Changing a helical minibinder against ribosomal protein uL23

The target is large ribosomal subunit protein uL23, or one domain of it: MDINNIILYAELTEKDLNILDKHNKVVFIVNRNARKKEIKDSVEKLFNVKVEKVNTLIDSNGNKKAYIKLKKDYKAQDILSRLGLM

The starting binder is a 63-residue minibinder: SSELSSRETRRLLRSIFRRIFRRFREYQRRNPARYASRRLRELAAALEANFRRFLRELEEEEQ

This is the structural model for those sequences.
């Protein structure tokens, strides 16, 4: 799948910021057809980080959410910086 | 190797940012800033500042 079509946007509610701060995770809305490996690879390439694991679910609105846990040497806060959110 | 050019990477990150900003504004309408945590208020300020910069860059590119 084209890297341009895997990550759509980040979810940044109060809950999502708490997950980021407490668990070193960022929550992305991703393409419904994107597989976990594709999501991991695109995040690592775009943000120059290492991903520990990816969990996905489909929410009640039909959006695919990806919970991206970074390896301990990387801070989820740095993904926000790269996106211009800090 | 993921040889995205600097220009291609910036374009993709700006596209993602635009989608984030639009969704975040919708979230704010449902969740007024008066009741938001300090953490969320700081994020909102960063989004506004970077959105203004984003608009200036678009205007410069169109000229």
């Amino acid at each position: 799948m084209d890297i341009n079509n895997i990550i759509l946007y980040a979810e940044l509610t109060e809950k999502d910021l708490n997950i980021l701060d407490k668990h070193n995770k960022v929550v992305f809305i991703v393409n419904r057809n994107a597989r976990k490996k594709e999501i991991k690879d695109s995040v690592e390439k775009l943000f120059n980080v290492k991903v520990e694991k990816v969990n996905t679910l489909i929410d009640s609105n039909g959006n695919k959410k990806a919970y991206i846990k970074l390896k301990k040497d990387y801070k989820a806060q740095d993904i926000l910086s790269r996106l211009g959110l800090m | 190797s993921s040889e995205l050019s600097s220009r291609e990477t910036r374009r993709l990150l700006r596209s993602i940012f635009r989608r984030i900003f639009r969704r975040f504004r919708e979230y704010q309408r449902r969740n007024p800033a008066r009741y938001a945590s300090r953490r969320l208020r700081e994020l909102a300020a960063a989004l506004e500042a970077n959105f203004r910069r984003f608009l200036r860059e678009l205007e410069e590119e169109e000229q």

In the starting model, the binder's first helix runs from target N4, L46 and F47 along target I7 to E14, while its third helix meets target L17 and D21. All structures and outcomes here are computed predictions, not measurements. Each mutant is built on and compared with the incumbent, the best design so far. Residues belong to the binder unless labelled as the target's.

L43F sends predicted binding sharply down from the starting design. L43, on the third helix, rests against target L17, and with phenylalanine there the model cannot place the binder reliably. Both side chains are hydrophobic, so the larger, stiffer ring may simply not fit.

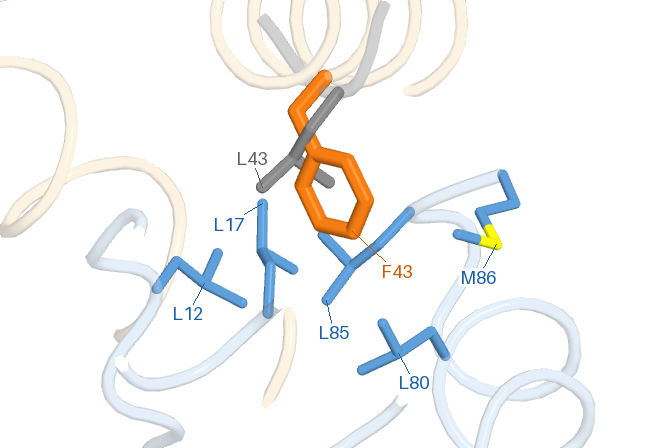
L43F near target L12, L17 and L85, with the old side chain gray, the new one orange and target residues blue. The close-ups each come from a single predicted structure, whose polar contacts are dashed; the text goes by what most predictions agree on, which may be fewer bonds.

T9R/F21Y is predicted to make the binder more potent, and becomes the incumbent. T9, on the first helix, has no consistent contact, whereas the longer arginine lies against target L46 and hydrogen bonds to its backbone. Position 21 has no steady partner before or after. Elsewhere, L4 gains target K45 and I20 gains target L83. Neither change can be credited alone.

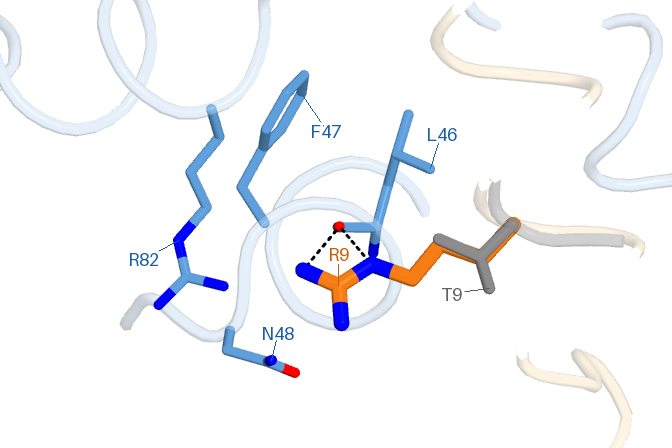
T9R beside target L46, F47, N48 and R82.

If the binder takes on L12K/R23Q, its engagement will likely be severely impaired. In the incumbent, L12 sits against target N4 and L46, and R23 against target Y9; the mutant has no dependable binding mode. A charge replacing a packed leucine is a plausible cause, though the shorter glutamine may contribute.

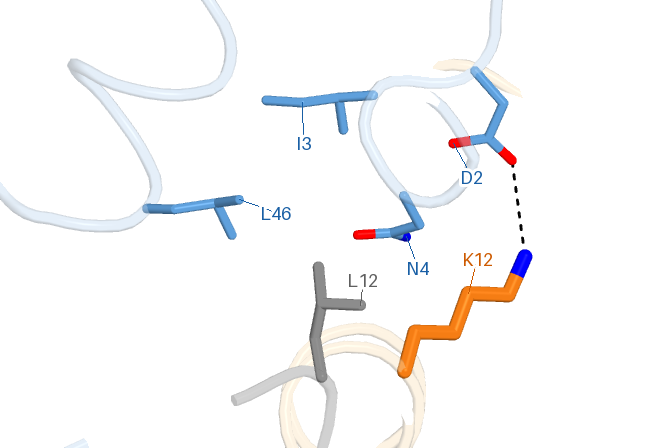
L12K beside target I3, N4 and L46.

For L43K, the computed verdict is a much weaker binder. L43 now touches three leucines, target L12, L17 and L85, and with lysine no convincing complex forms. Burying a charge there would be costly. Together with L43F, this suggests that both shape and hydrophobicity matter at this position.

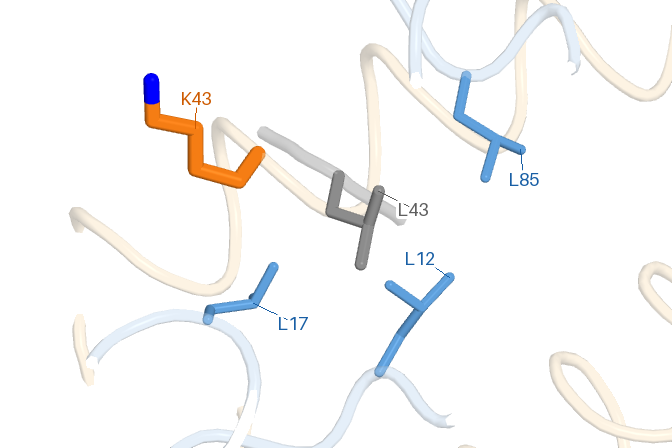
L43K laid onto the earlier design's pose, with target L12, L17 and L85.

R9P/L12Y lowers predicted binding. Proline loses the hydrogen bond from R9 to target L46 and only grazes the surface. Y12 hydrogen bonds to the backbone of target N4, I6 and I7, and R23 gains a salt bridge to target E11. However, the binder shifts, separating I20 from target L83 and breaking a bond between S37 and target E14. New hydrogen bonds need not repay what a shift costs, and proline may also strain the helix.

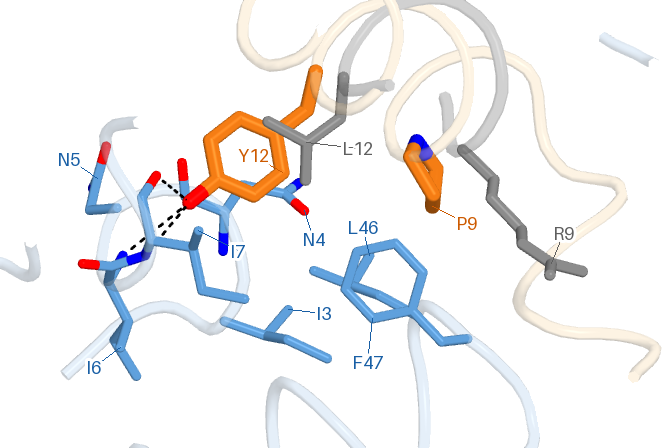
R9P/L12Y near target N4, I6, I7 and L46.

R19H/A36V should leave the binder about equally potent, so the incumbent stays. Histidine keeps the contact with target Y9 but loses arginine's hydrogen bond to the backbone of target L8. V36, on the second helix, packs against target E14 and bonds to it through its own backbone, where alanine hardly reached. As the binder moves, F17 gains target F47 and L80, while I16 and I20 leave target L83. Gains and losses appear to cancel.

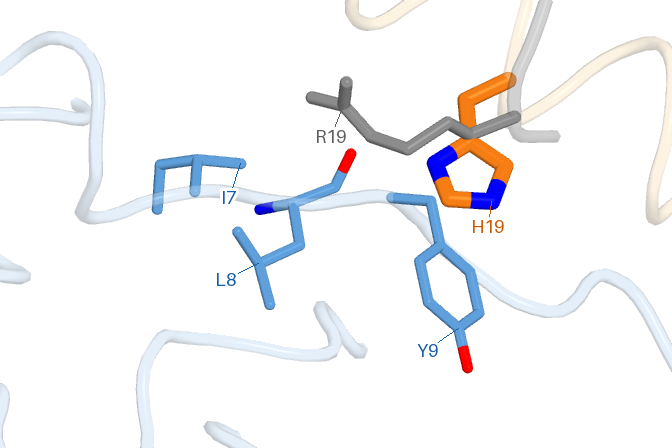
R19H beside target I7, L8 and Y9.

With R39N/L40H, engagement is expected to suffer badly, and the binder's placement becomes uncertain. On the third helix, R39 lies on target L17 and forms a salt bridge with target D21, while L40 touches target E14 and L17. Asparagine cannot supply the charge and histidine is more polar than leucine, so either could be responsible.

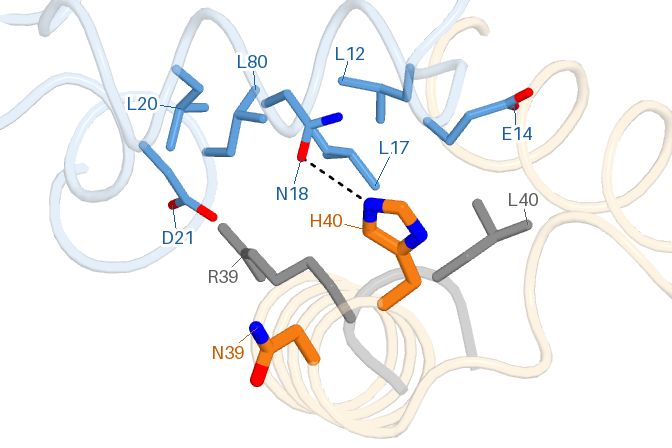
R39N/L40H near target E14, L17 and D21.

R9Y/I16V is modelled as a far poorer binder, with no trustworthy docked structure. It replaces both the arginine that bonds to target L46 and the isoleucine that contacts target I7 and L83. Valine may be too short for that hydrophobic gap, or tyrosine too bulky for its site.

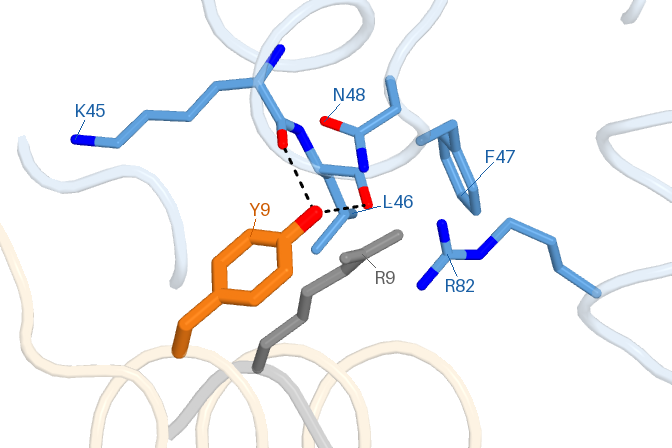
R9Y beside target K45, L46 and F47.

R9Q/F24I brings predicted binding far down. Yet Q9 hydrogen bonds to target N48 and the backbone of target K45 and L46, and position 24 only brushes target L12 with either side chain. These local contacts do not explain the drop. The losses lie elsewhere: R19 leaves target Y9, I20 leaves target L83 and Y27 leaves target T13.

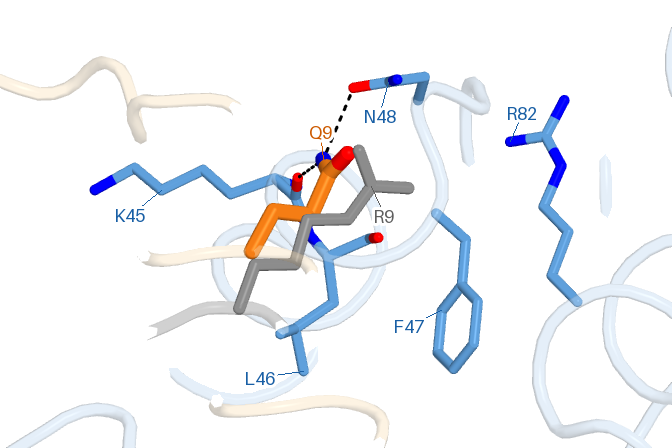
R9Q beside target K45, L46 and N48.

R11A/R19W is predicted to make the binder much less potent, and the model finds no secure position for it. R11 has no regular partner, but R19 bonds to the backbone of target L8 and leans on target Y9. Since histidine was tolerated at 19 alongside A36V, tryptophan's bulk is a likelier cause than the lost bond, although R11A is not ruled out.

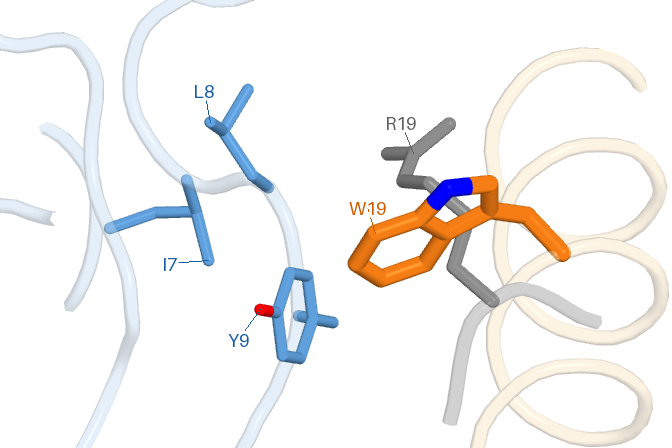
R19W laid onto the earlier design's pose, with target I7, L8 and Y9.

Given L12W/R39Y, the binder will likely engage far more weakly, and its docking is unresolved. Tryptophan may crowd the space that L12 fills by target N4 and L46, while tyrosine cannot replace the salt bridge from R39 to target D21.

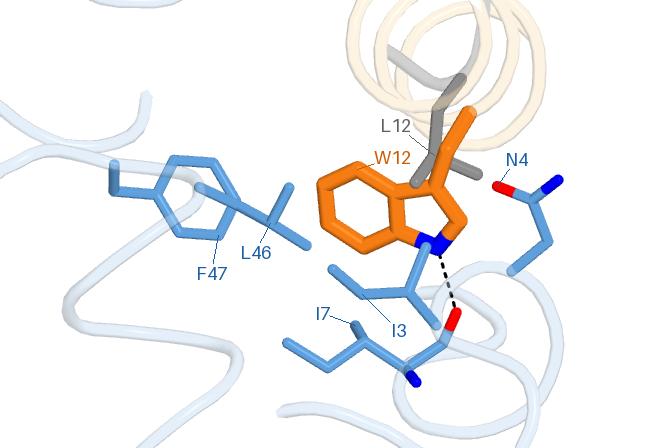
L12W beside target N4, I7 and L46.

For S37H, the predicted verdict is a greatly impaired binder. S37, in the loop before the third helix, hydrogen bonds to target E14 through both backbone and side chain. With histidine, no credible complex emerges. The small hydroxyl probably allows a close approach to the glutamate that a ring cannot match.

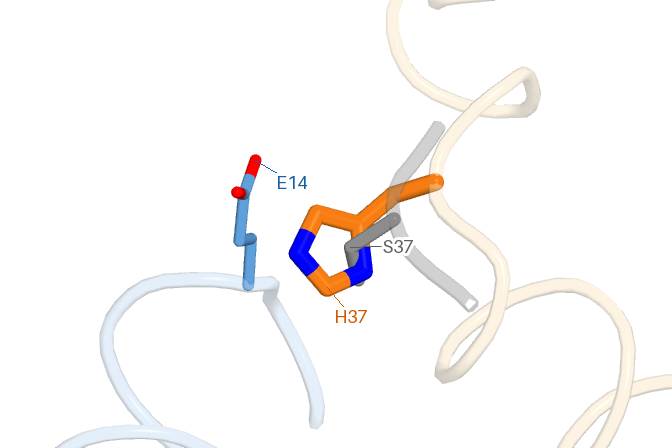
S37H beside target E14.

R23K/A46H raises predicted binding, and both changes are carried forward. Lysine keeps arginine's charge and its contact with target Y9. On the third helix, A46 touches target L85, while histidine reaches target M86 as well. This wider coverage of the target's C-terminus may explain the gain, but neither change is tested alone.

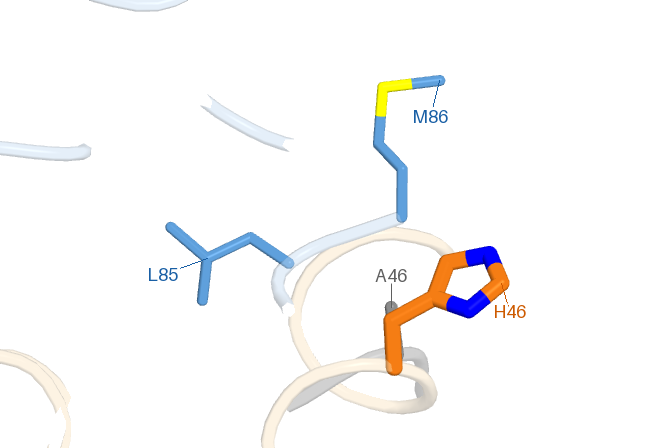
A46H beside target L85 and M86.

S2P is expected to leave potency about the same, and is not kept. In the N-terminal loop, the backbone of S2 hydrogen bonds to target K45. Proline packs against that lysine instead, apparently an even trade.

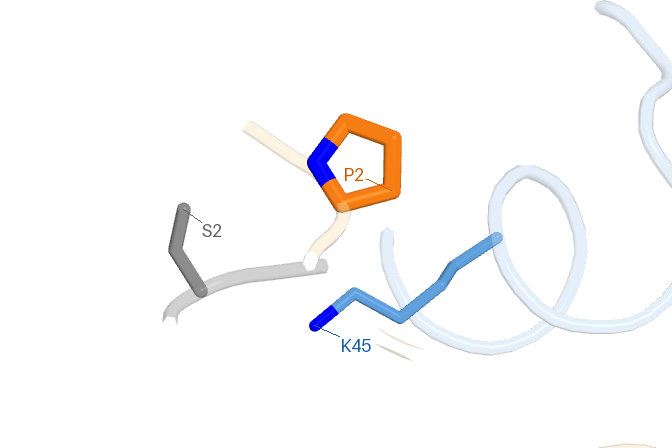
S2P beside target K45, with the old binder laid onto the new pose.

If the binder takes on E3F/N50I, its engagement will likely be impaired. E3 only skims target K45, and phenylalanine finds no lasting partner. N50, on the third helix, hydrogen bonds to the backbone of target G84; isoleucine cannot, and meets target S81 instead. The binder shifts, with L13 and F17 replacing I16 and I20 on target L83, which may be a poorer fit.

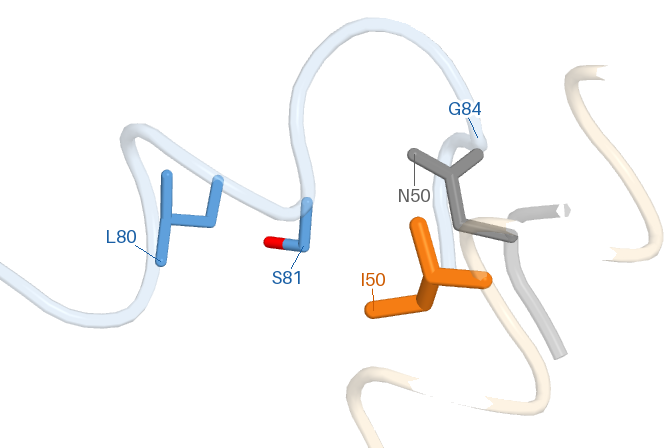
N50I near target L80, S81 and G84, with the old binder laid onto the new pose.

R9G is computed to be an equivalent binder, so arginine stays. Glycine gives up the hydrogen bonds to the backbone of target K45 and L46, and L4 loses target K45. It also removes a positive charge near target R82, which may compensate. Either way, R9 appears less essential than its contacts suggest.

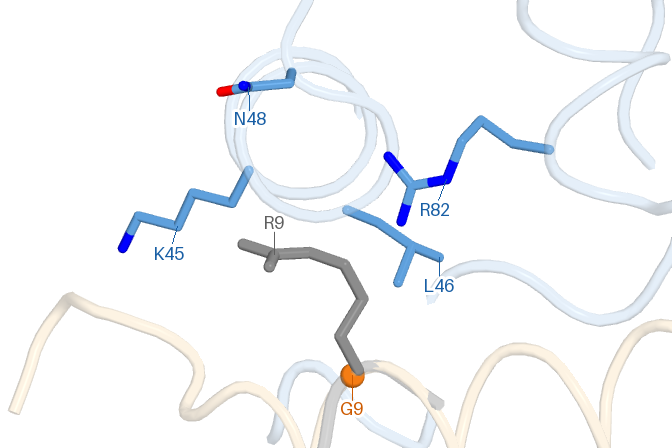
R9G beside target K45, L46 and R82.

I20T moves predicted binding up and joins the incumbent. In the middle of the first helix, isoleucine contacts target Y9, A10, L83 and L85. Threonine keeps target A10 and L85, adds target L12 and hydrogen bonds to the backbone of target A10. Elsewhere, L12 gains target I3, F17 gains target G84 and L43 gains target M86. Threonine likely suits this spot because its hydroxyl satisfies the backbone while its methyl group still packs.

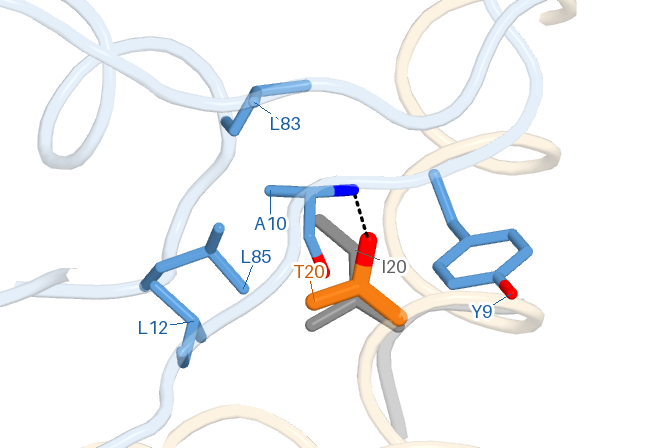
I20T among target Y9, A10, L12, L83 and L85.

N50Q/E62A is predicted to make the binder more potent, and is adopted. Glutamine loses asparagine's hydrogen bond to target G84, and position 62 has no consistent contact in either form. H46 now bonds to the backbone of target G84, while Y27 trades target T13 and E14 for a hydrogen bond to target Y9. The changed residues' own contacts do not explain the gain, which may be indirect.

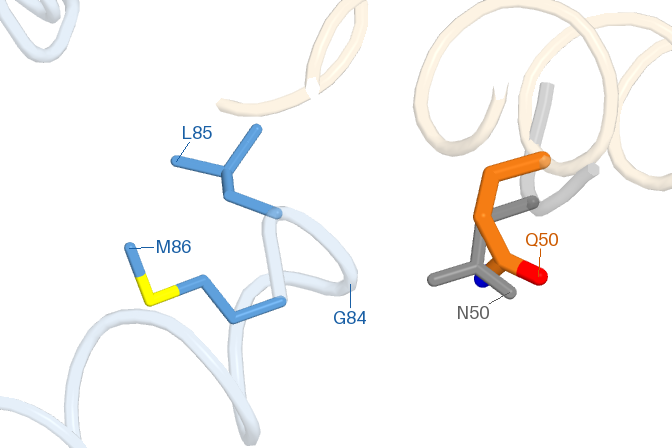
N50Q beside target G84, L85 and M86.

The best design carries T9R/I20T/F21Y/R23K/A46H/N50Q/E62A and is predicted to bind far better than the start, with a confidently modelled interface: SSELSSRERRRLLRSIFRRTYRKFREYQRRNPARYASRRLRELAAHLEAQFRRFLRELEEEAQ

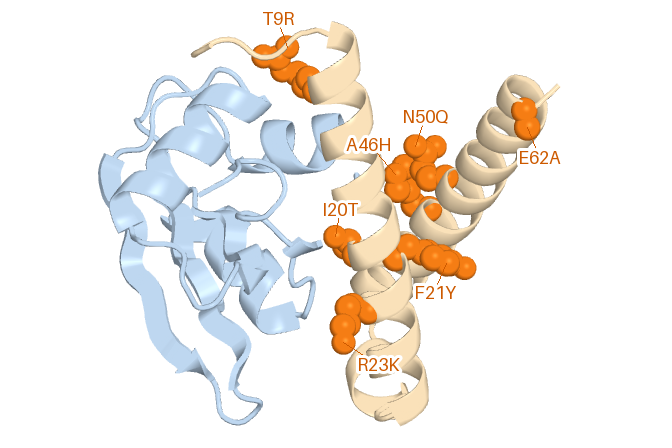
The final complex, with the target pale blue, the binder pale orange and side chains that differ from the start as orange spheres.

The predictions favor a hydrophobic face with a few well-placed polar groups. On the first helix, L12, L13, I16 and F17 cover target I7, L46, F47, L83 and L85. A small hydroxyl-bearing residue at 20 bonds to the backbone of target A10, flanked by R19 on the backbone of target I7 and L8, and by K23 and Y27 on target Y9. Further along, the predictions favor serine at 37 for target E14, a positive charge at 39 for target D21, leucines at 40 and 43, and histidine at 46 for the target's C-terminus. Positions 2 and 9 allow some latitude.

The clearest things to avoid are phenylalanine or lysine at 43 and histidine at 37. Bulky or charged residues at 12, tryptophan at 19, valine at 16, isoleucine at 24 or 50, histidine at 40 and loss of the charge at 39 also accompany weaker predicted binding, but only in paired changes, so those warnings are less certain.